# Substitutions in a nanobody directed at a PTS IIB subunit

The target is subunit IIB of a PTS sugar transporter, part of the bacterial system that phosphorylates sugars as it imports them.

Target sequence: MLKVVTVCGMGVGTSLIMKMTVEKALERIDVKANVEHWDMGTVESQSADLIVTTRDFEKNFKDREDVVFLDNPVDEESAEEKLRIYFEERE

The binder is a nanobody, a single antibody domain with three recognition loops, CDR1 to CDR3.

Starting design: QVQLQESGGGLVQAGGSLRLSCAASGTSRVILRYGWYRQAPGKERELVASIPLTRRTNYADSVKGRFTISRDNAKNTVYLQMNSLKPEDTAVYYCAVLLLGSRLPRGEYDYWGQGTQVTVSS

Here is the predicted structure of the unmutated complex.
């Protein structure tokens, strides 16, 4: 099972909405995953297959290829497109 | 170090079927994409089929409707079911993998198998 982790610094409510946004986006592109929301401390101490976060955290994840950045954590269509690009080969 | 083990090649009469398998070992990283490629004598290596995690498969036009790629993520294994085989399908078939988080361009692969011979006789 692919483990996807969301990281958001905007507060508990936004973190849960971002998790739901990512869950819906992954479902729409047919990627089976377990999605969890973590704080940065948990990210630093535990492992996931993919991290999805916002551009506010770009410096925390500099030079990593297992991270996807969302511009808007509640925009399901935008999240779908970014995750599709990440998971599919671009010819 | 990741190793790819192909199996299932061999000699088959035209119209027959073969199922190729390729098992990946030596990694705990998720495999983002598998590819099957083939190379006939005197020809360049060509894509036969590919399958990403989204399972939006891609096929060469010459094999569409006859070949089916699939993956078993629990076993880190990719399959190629080849039906209605033709002499033109004769080639060495290679599997390839791209690991999740790889720095390679998306059209490239991290690891390649040794290849398995498929020979289709008339």
């Amino acid at each position: 099972m692919l483990k996807v982790v969301t990281v958001c610094g905007m507060g508990v409510g936004t973190s849960l909405i971002m998790k739901m946004t990512v869950e819906k986006a992954l479902e729409r592109i047919d990627v089976k995953a377990n999605v969890e929301h973590w704080d940065m401390g948990t990210v630093e101490s535990q492992s996931a297959d993919l991290i999805v976060t916002t551009r506010d955290f770009e410096k925390n994840f500099k030079d990593r290829e297992d991270v996807v950045f969302l511009d808007n954590p509640v925009d399901e269509e935008s999240a779908e497109e970014k995750l599709r690009i990440y998971f599919e080969e671009r010819e | 170090q990741v190793q790819l083990q192909e199996s299932g090649g061999g000699l088959v009469q035209a119209g027959g079927s073969l199922r190729l398998s390729c098992a990946a070992s030596g990694t705990s990283r998720v495999i983002l994409r598998y590819g099957w490629y083939r190379q006939a004598p005197g020809k360049e290596r060509e894509l036969v089929a590919s399958i990403p995690l989204t399972r939006r498969t891609n096929y060469a036009d010459s094999v569409k409707g006859r070949f089916t790629i699939s993956r078993d993520n629990a076993k880190n294994t990719v399959y190629l079911q080849m039906n209605s085989l033709k002499p033109e399908d004769t080639a060495v078939y290679y599997c390839a993998v791209l690991l999740l988080g790889s720095r390679l361009p998306r059209g490239e692969y991290d690891y390649w198998g040794q290849g398995t011979q498929v020979t289709v006789s008339s």

Residues are numbered sequentially along each chain, not by an antibody scheme. All structures and outcomes here are computed predictions, not experimental measurements.

The site comprises the target's C-terminal helix and tail, I85 to E91, and neighboring residues including L2, I29, V31, D49 and E65. It mixes hydrophobic and acidic side chains. In the starting model, CDR1 meets target L2, D49, F87 and E89, CDR2 meets I29, F87 and E88, and CDR3 reaches D49, D63, E65 and Y86. Each variant is built on the best design so far and compared with it. Substitutions always refer to the binder.

## R33S + R56F

R33S + R56F ranks far worse than the starting design. Binder R33 in CDR1 forms a salt bridge with target E89, and R56 in CDR2 forms one with E88. Neither serine nor phenylalanine can pair with a carboxylate in this way, and the variant has no reliable pose. The lost charges are a plausible cause, though their effects cannot be separated.

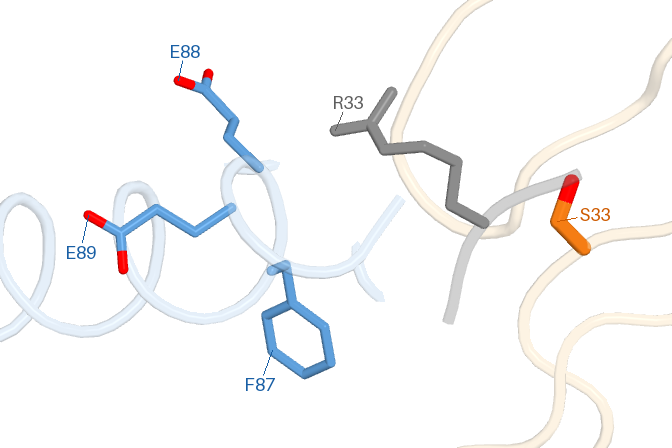
R33S beside target F87, E88 and E89, with the old side chain gray, the new one orange and target residues blue. Each close-up shows one of several predicted models, with close polar atoms joined by dashes; only those that persist from model to model count as bonds in the text.

## L32N + L100V

With L32N + L100V, the nanobody is predicted to bind much more tightly. In CDR1, asparagine keeps leucine's packing against target F87 and adds a hydrogen bond to its backbone. In CDR3, the shorter valine lies against target L2 and D49 instead of D49 and Y86. Neighboring binder G101 gains a backbone hydrogen bond to Y86, while binder R103 loses its bond to target D63.

The smaller side chain may let the loop settle closer, but either substitution could supply the gain. Both are carried forward.

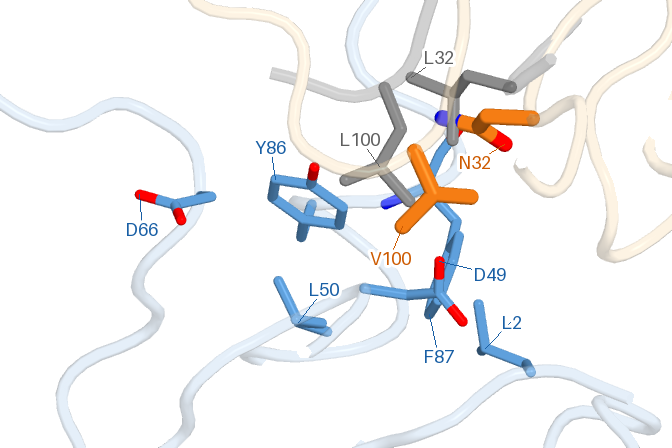
L100V and L32N among target L2, D49, Y86 and F87.

## T54V + R56I + L104P

This combination ranks far worse, and the model cannot place it with confidence. In CDR2, T54 packs against target I29, F87 and E88 and hydrogen-bonds to E88. Valine has threonine's shape without its hydroxyl, and isoleucine lacks the charge of R56, so E88 probably loses its polar partners. L104 in CDR3 only grazes target E65, although proline there could alter the loop.

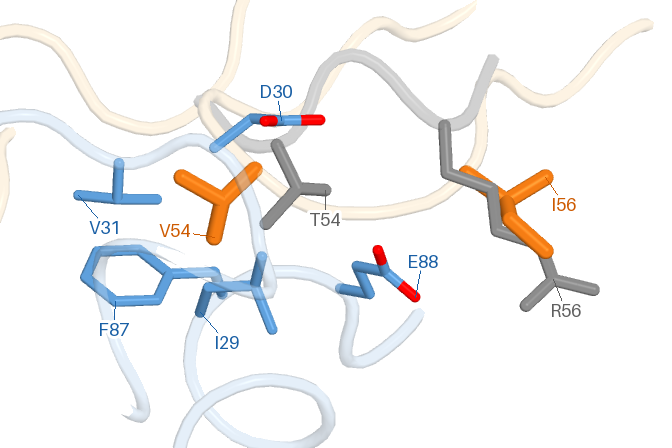
T54V and R56I, overlaid on the earlier design's pose, near target I29, F87 and E88.

## R56P + N58S

R56P + N58S also ranks far worse, with no dependable pose. Binder N58 in CDR2 has no stable target contact, so suspicion falls on R56P, which removes the salt bridge to target E88 and constrains the backbone.

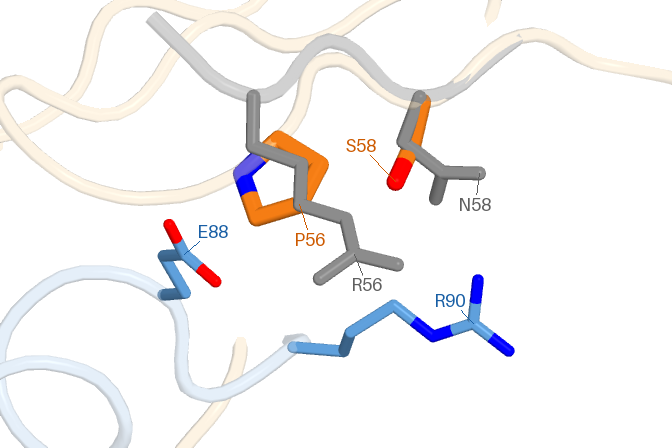
R56P and N58S, overlaid on the earlier design's pose, with target E88 and R90.

## N32F + G101K + R103Y

Predicted binding is much weaker for N32F + G101K + R103Y. Binder F32 packs against target Y86 and F87 but gives up the hydrogen bond to the F87 backbone. K101 trades glycine's bond to Y86 for hydrogen bonds to target S47 and A48 and a salt bridge with D66, close to the like charge of R64. Y103 rests on target E65 and removes the old arginine's positive charge near R64.

New contacts do not guarantee a better design: those at the helix end may matter more than their replacements.

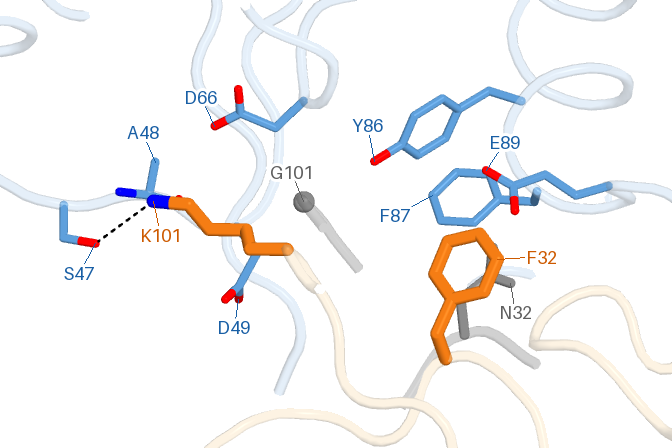
G101K and N32F with target S47, A48, D66, Y86 and F87.

## P52T + V100L

P52T + V100L ranks worse. In CDR2, proline packs against target E88, whereas threonine only brushes F87 and E88. The restored leucine at binder position 100 leaves target L2 for Y86 and F87, and the bond from binder G101 to Y86 disappears. A new salt bridge between binder R55 and target D30 does not make up the difference. This supports the idea that valine helps position G101, although P52T may contribute.

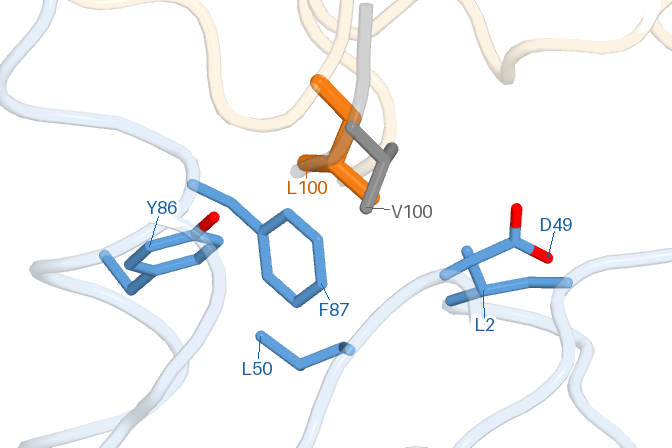
V100L among target L2, D49, Y86 and F87.

## L53I + R106P

The pair L53I + R106P ranks better and is kept. Isoleucine in CDR2 covers the same target residues as leucine, V31 and F87. Proline in CDR3 only skims target E89 to E91, where arginine packed against R90. The contacts do not explain the gain, though a closer hydrophobic fit or a stiffer loop might.

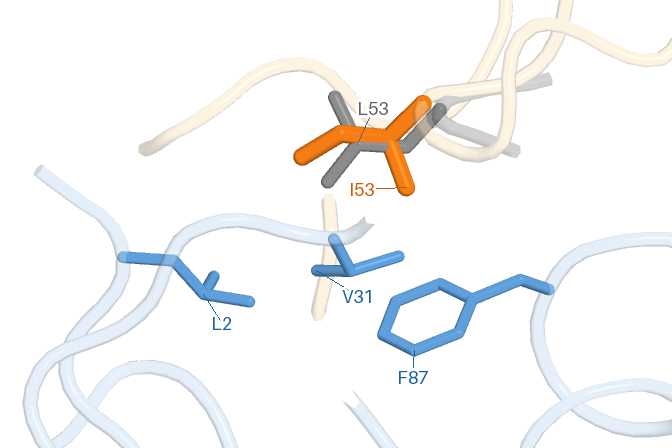
L53I beside target L2, V31 and F87.

## P52V + L99F

P52V + L99F leaves the ranking about the same. Binder residue 52 lightly touches target F87 and E88 as either proline or valine, and residue 99 in CDR3 makes no lasting target contact in either form. Binder R55 gains a salt bridge with target D30, without evident benefit. Neither substitution is adopted here.

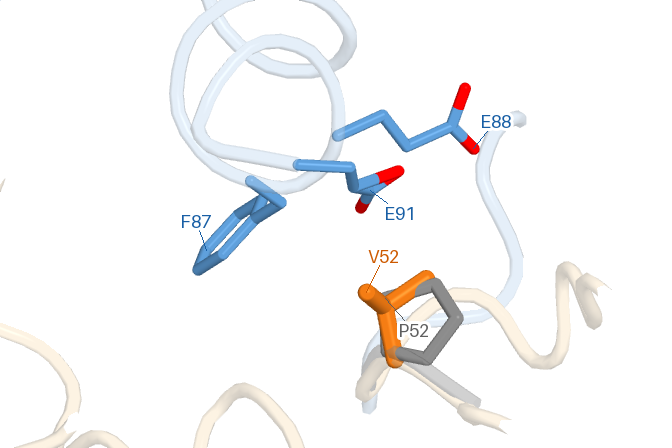
P52V near target F87, E88 and E91.

## T54N + P106Y

T54N + P106Y is predicted to bind far more weakly. The pose shifts: binder T54 sits against target I29, V31, F87 and E88, but N54 merely grazes I85 and E89. Y106 finds no consistent partner, and binder R33 loses a hydrogen bond to the target's F87 backbone. Asparagine is polar but lacks threonine's methyl group and compact branching, which may be what this spot needs.

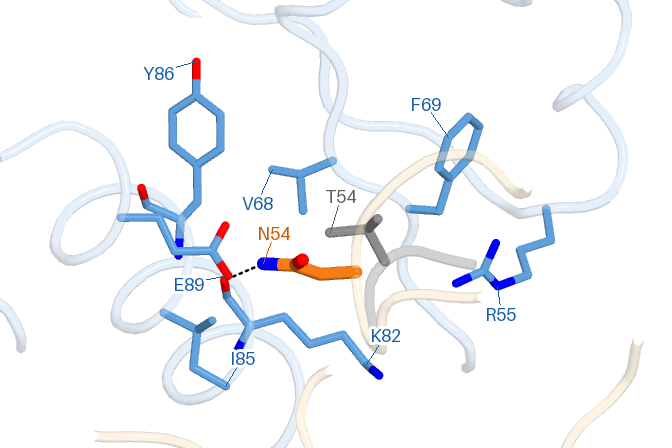
T54N, with the earlier binder overlaid on the variant's pose, near target I85, Y86 and E89.

## T54S + G107R

The variant T54S + G107R ranks worse. Serine preserves the hydrogen bond and packing with target E88 but loses contact with I29, V31 and F87. In CDR3, arginine retains glycine's backbone hydrogen bond with target R90. The clearest loss is thus the packing of threonine's methyl group, which suggests that a hydroxyl alone is not enough.

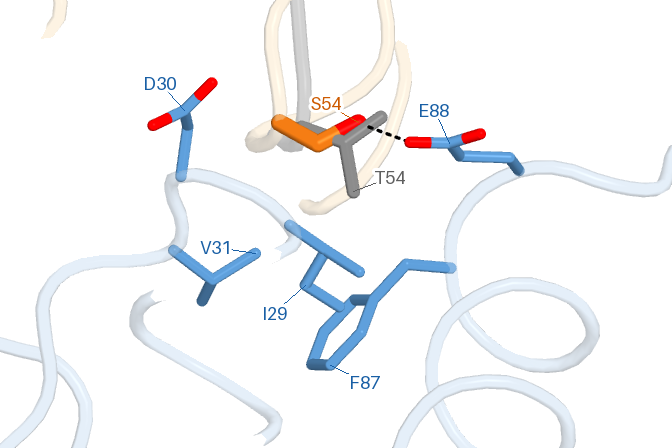
T54S with target I29, V31, F87 and E88.

## V30Y + N32R + I53F

V30Y + N32R + I53F ranks far worse and yields no trustworthy pose. Binder V30 in CDR1 normally lies against target L2 and D49, N32 bonds to the F87 backbone, and I53 covers V31 and F87. Every replacement is larger, so crowding is a reasonable guess, but no single one can be blamed.

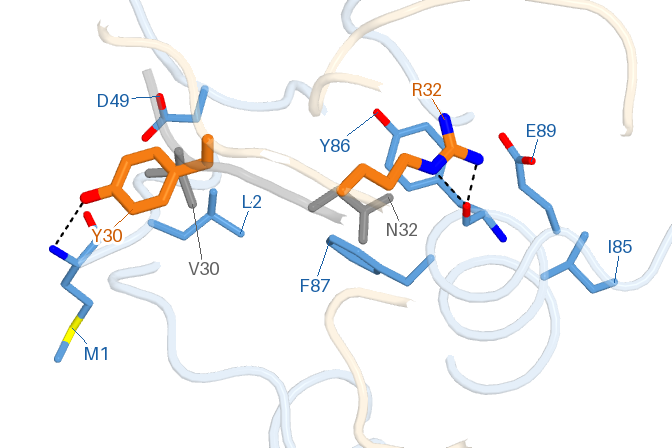
V30Y and N32R near target L2, D49, Y86 and F87.

## R29K + R33Q + P52V

Tighter binding is predicted for R29K + R33Q + P52V, and all three are carried forward. Binder residue 29 in CDR1 grazes target D49 before and after. Q33 keeps the hydrogen bond to the target's F87 backbone but gives up arginine's other contacts, including a salt bridge that in this background goes to E91. V52 now packs against target F87 and E88, and binder R103 gains hydrogen bonds with target E65, Y86 and E89.

Position 33 evidently needs no charge. Since P52V made little difference alongside L99F, any benefit from it may depend on its neighbors.

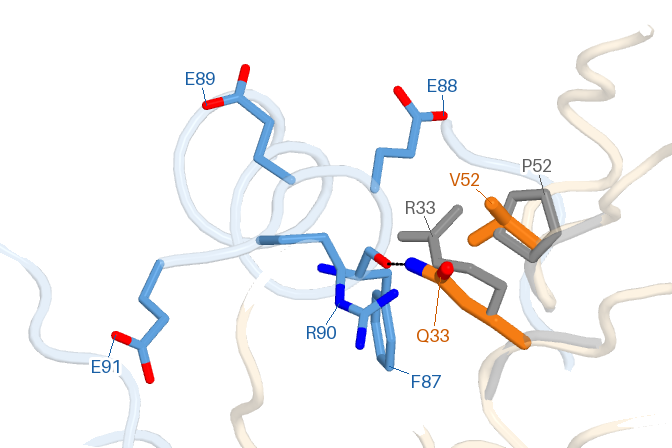
R33Q and P52V along target F87 to E91.

## P105S + G107S + E108P

These CDR3 substitutions together rank worse. The backbones of binder P105 and E108 hydrogen-bond to target R90, and both bonds vanish. Neither serine holds a target contact, and P108 only brushes E91. Binder L104 gains packing against R90, but Q33 loses its bond to target F87 and R103 its bonds to E65 and Y86. A change in loop shape probably spreads across the interface.

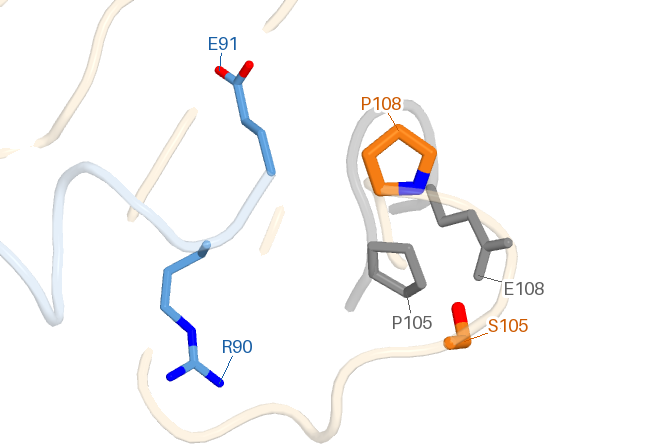
E108P and P105S beside target R90 and E91.

## S102Y + R103K

Predicted binding is essentially unchanged by S102Y + R103K, which is not kept. In CDR3, tyrosine touches target E65 and Y86 as lightly as serine does. Lysine reproduces arginine's contacts with E65, Y86 and E89, so either long, positive side chain appears to serve.

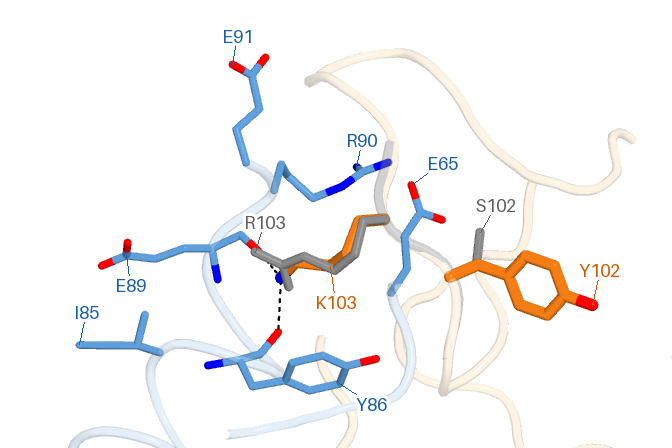
R103K and S102Y near target E65, Y86 and E89.

## R56F + G107D

R56F + G107D ranks far worse, leaving the model without a credible pose. Phenylalanine cannot replace the salt bridge to target E88, while aspartate adds negative charge near an acidic tail, where binder G107 just touches target R90. The recurring pattern at position 56 implicates the lost arginine, though it is never changed alone.

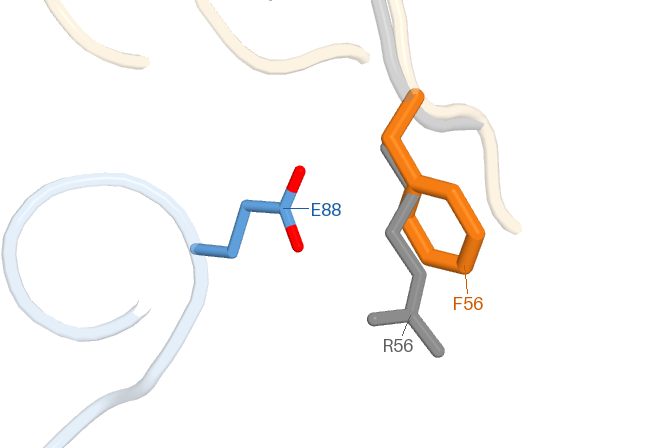
R56F, overlaid on the earlier design's pose, beside target E88.

## V100I + P106R

V100I + P106R is predicted to bind more weakly. Isoleucine keeps valine's packing against target L2 and F87 but loses D49. Binder R106 still packs against target R90 and adds a hydrogen bond to the E89 backbone. Elsewhere, new bonds form to target D63 and R90, while binder Q33 loses its bond to F87 and R103 its bonds to E65 and Y86. Even one extra carbon at position 100 may unsettle the loop.

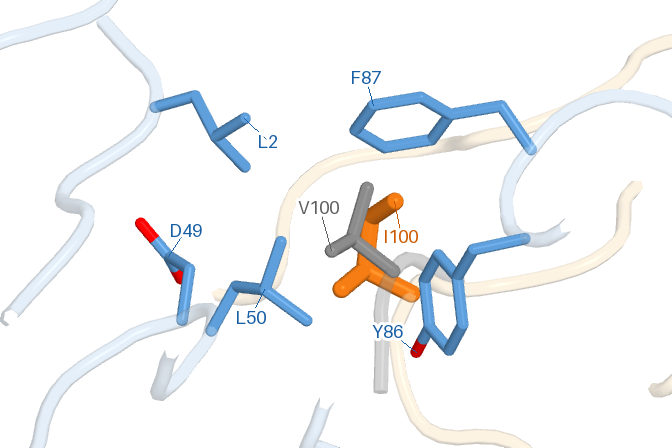
V100I among target L2, D49, Y86 and F87.

## I53P + G101E

I53P + G101E ranks far worse, and its placement is uncertain. Proline probably disturbs the packing of binder position 53 against target V31 and F87. Glutamate replaces the glycine that bonds to target Y86, bringing bulk and negative charge near D49 and D66. Either could be responsible.

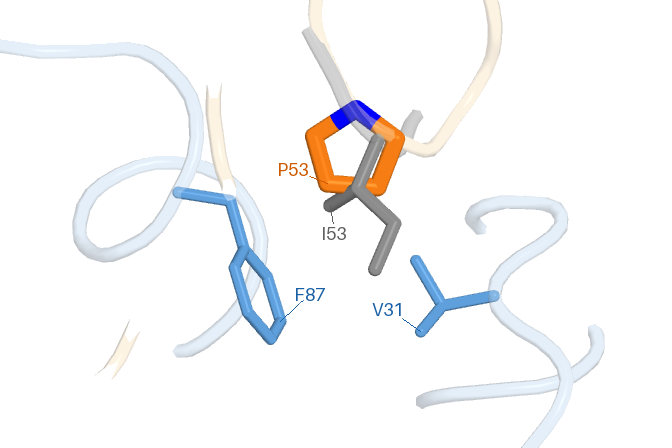
I53P, overlaid on the earlier design's pose, with target V31 and F87.

## K29R + P106R

K29R + P106R ranks about level with the best design so far and is not adopted. Binder residue 29 still grazes target D49, and R106 lightly touches R90 and E91 where proline packed against R90. Unless K29R masks a cost, P106R is close to neutral, which points to V100I in the preceding pairing with it.

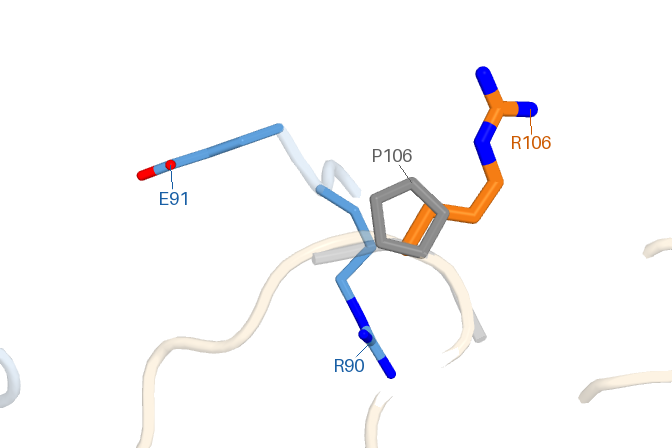
P106R beside target R90 and E91.

## The final design

The best design overall carries R29K + L32N + R33Q + P52V + L53I + L100V + R106P. It ranks far better than the start, and its interface is modelled with confidence.

Final sequence: QVQLQESGGGLVQAGGSLRLSCAASGTSKVINQYGWYRQAPGKERELVASIVITRRTNYADSVKGRFTISRDNAKNTVYLQMNSLKPEDTAVYYCAVLLVGSRLPPGEYDYWGQGTQVTVSS

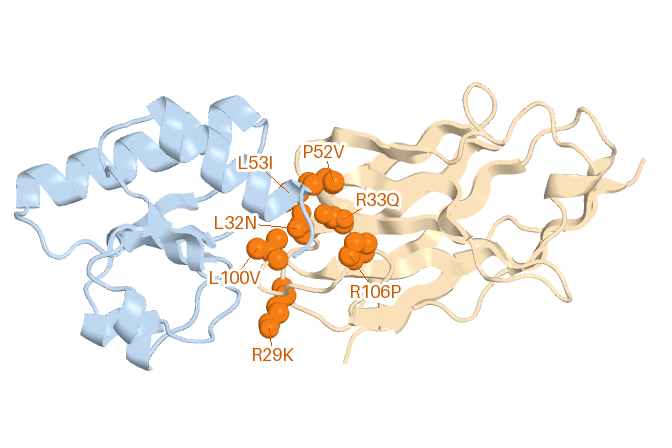
The final complex, with the target pale blue, the binder pale orange and side chains that differ from the start as orange spheres.

## What this target wants from a binder

The predictions favor compact side chains around target F87 and hydrogen bonds to the backbone at the helix end. Binder N32 and Q33 supply such bonds, while V52 and I53 pack against F87, and V30 and V100 cover target L2 and D49. At target E88, they favor binder R56 for its charge and T54 for its combination of hydroxyl and methyl. In CDR3, they favor glycine at 101, arginine or lysine at 103, and a loop from L104 to E108 whose backbone holds target R90.

The predictions argue against replacing binder R56 or T54, enlarging V100 or G101, placing bulky residues at 30, 32 or 53, and reshaping the stretch beside target R90. Extra salt bridges alone bring no dependable gain. Because the substitutions come in groups, these preferences remain inferences, best supported where several variants agree.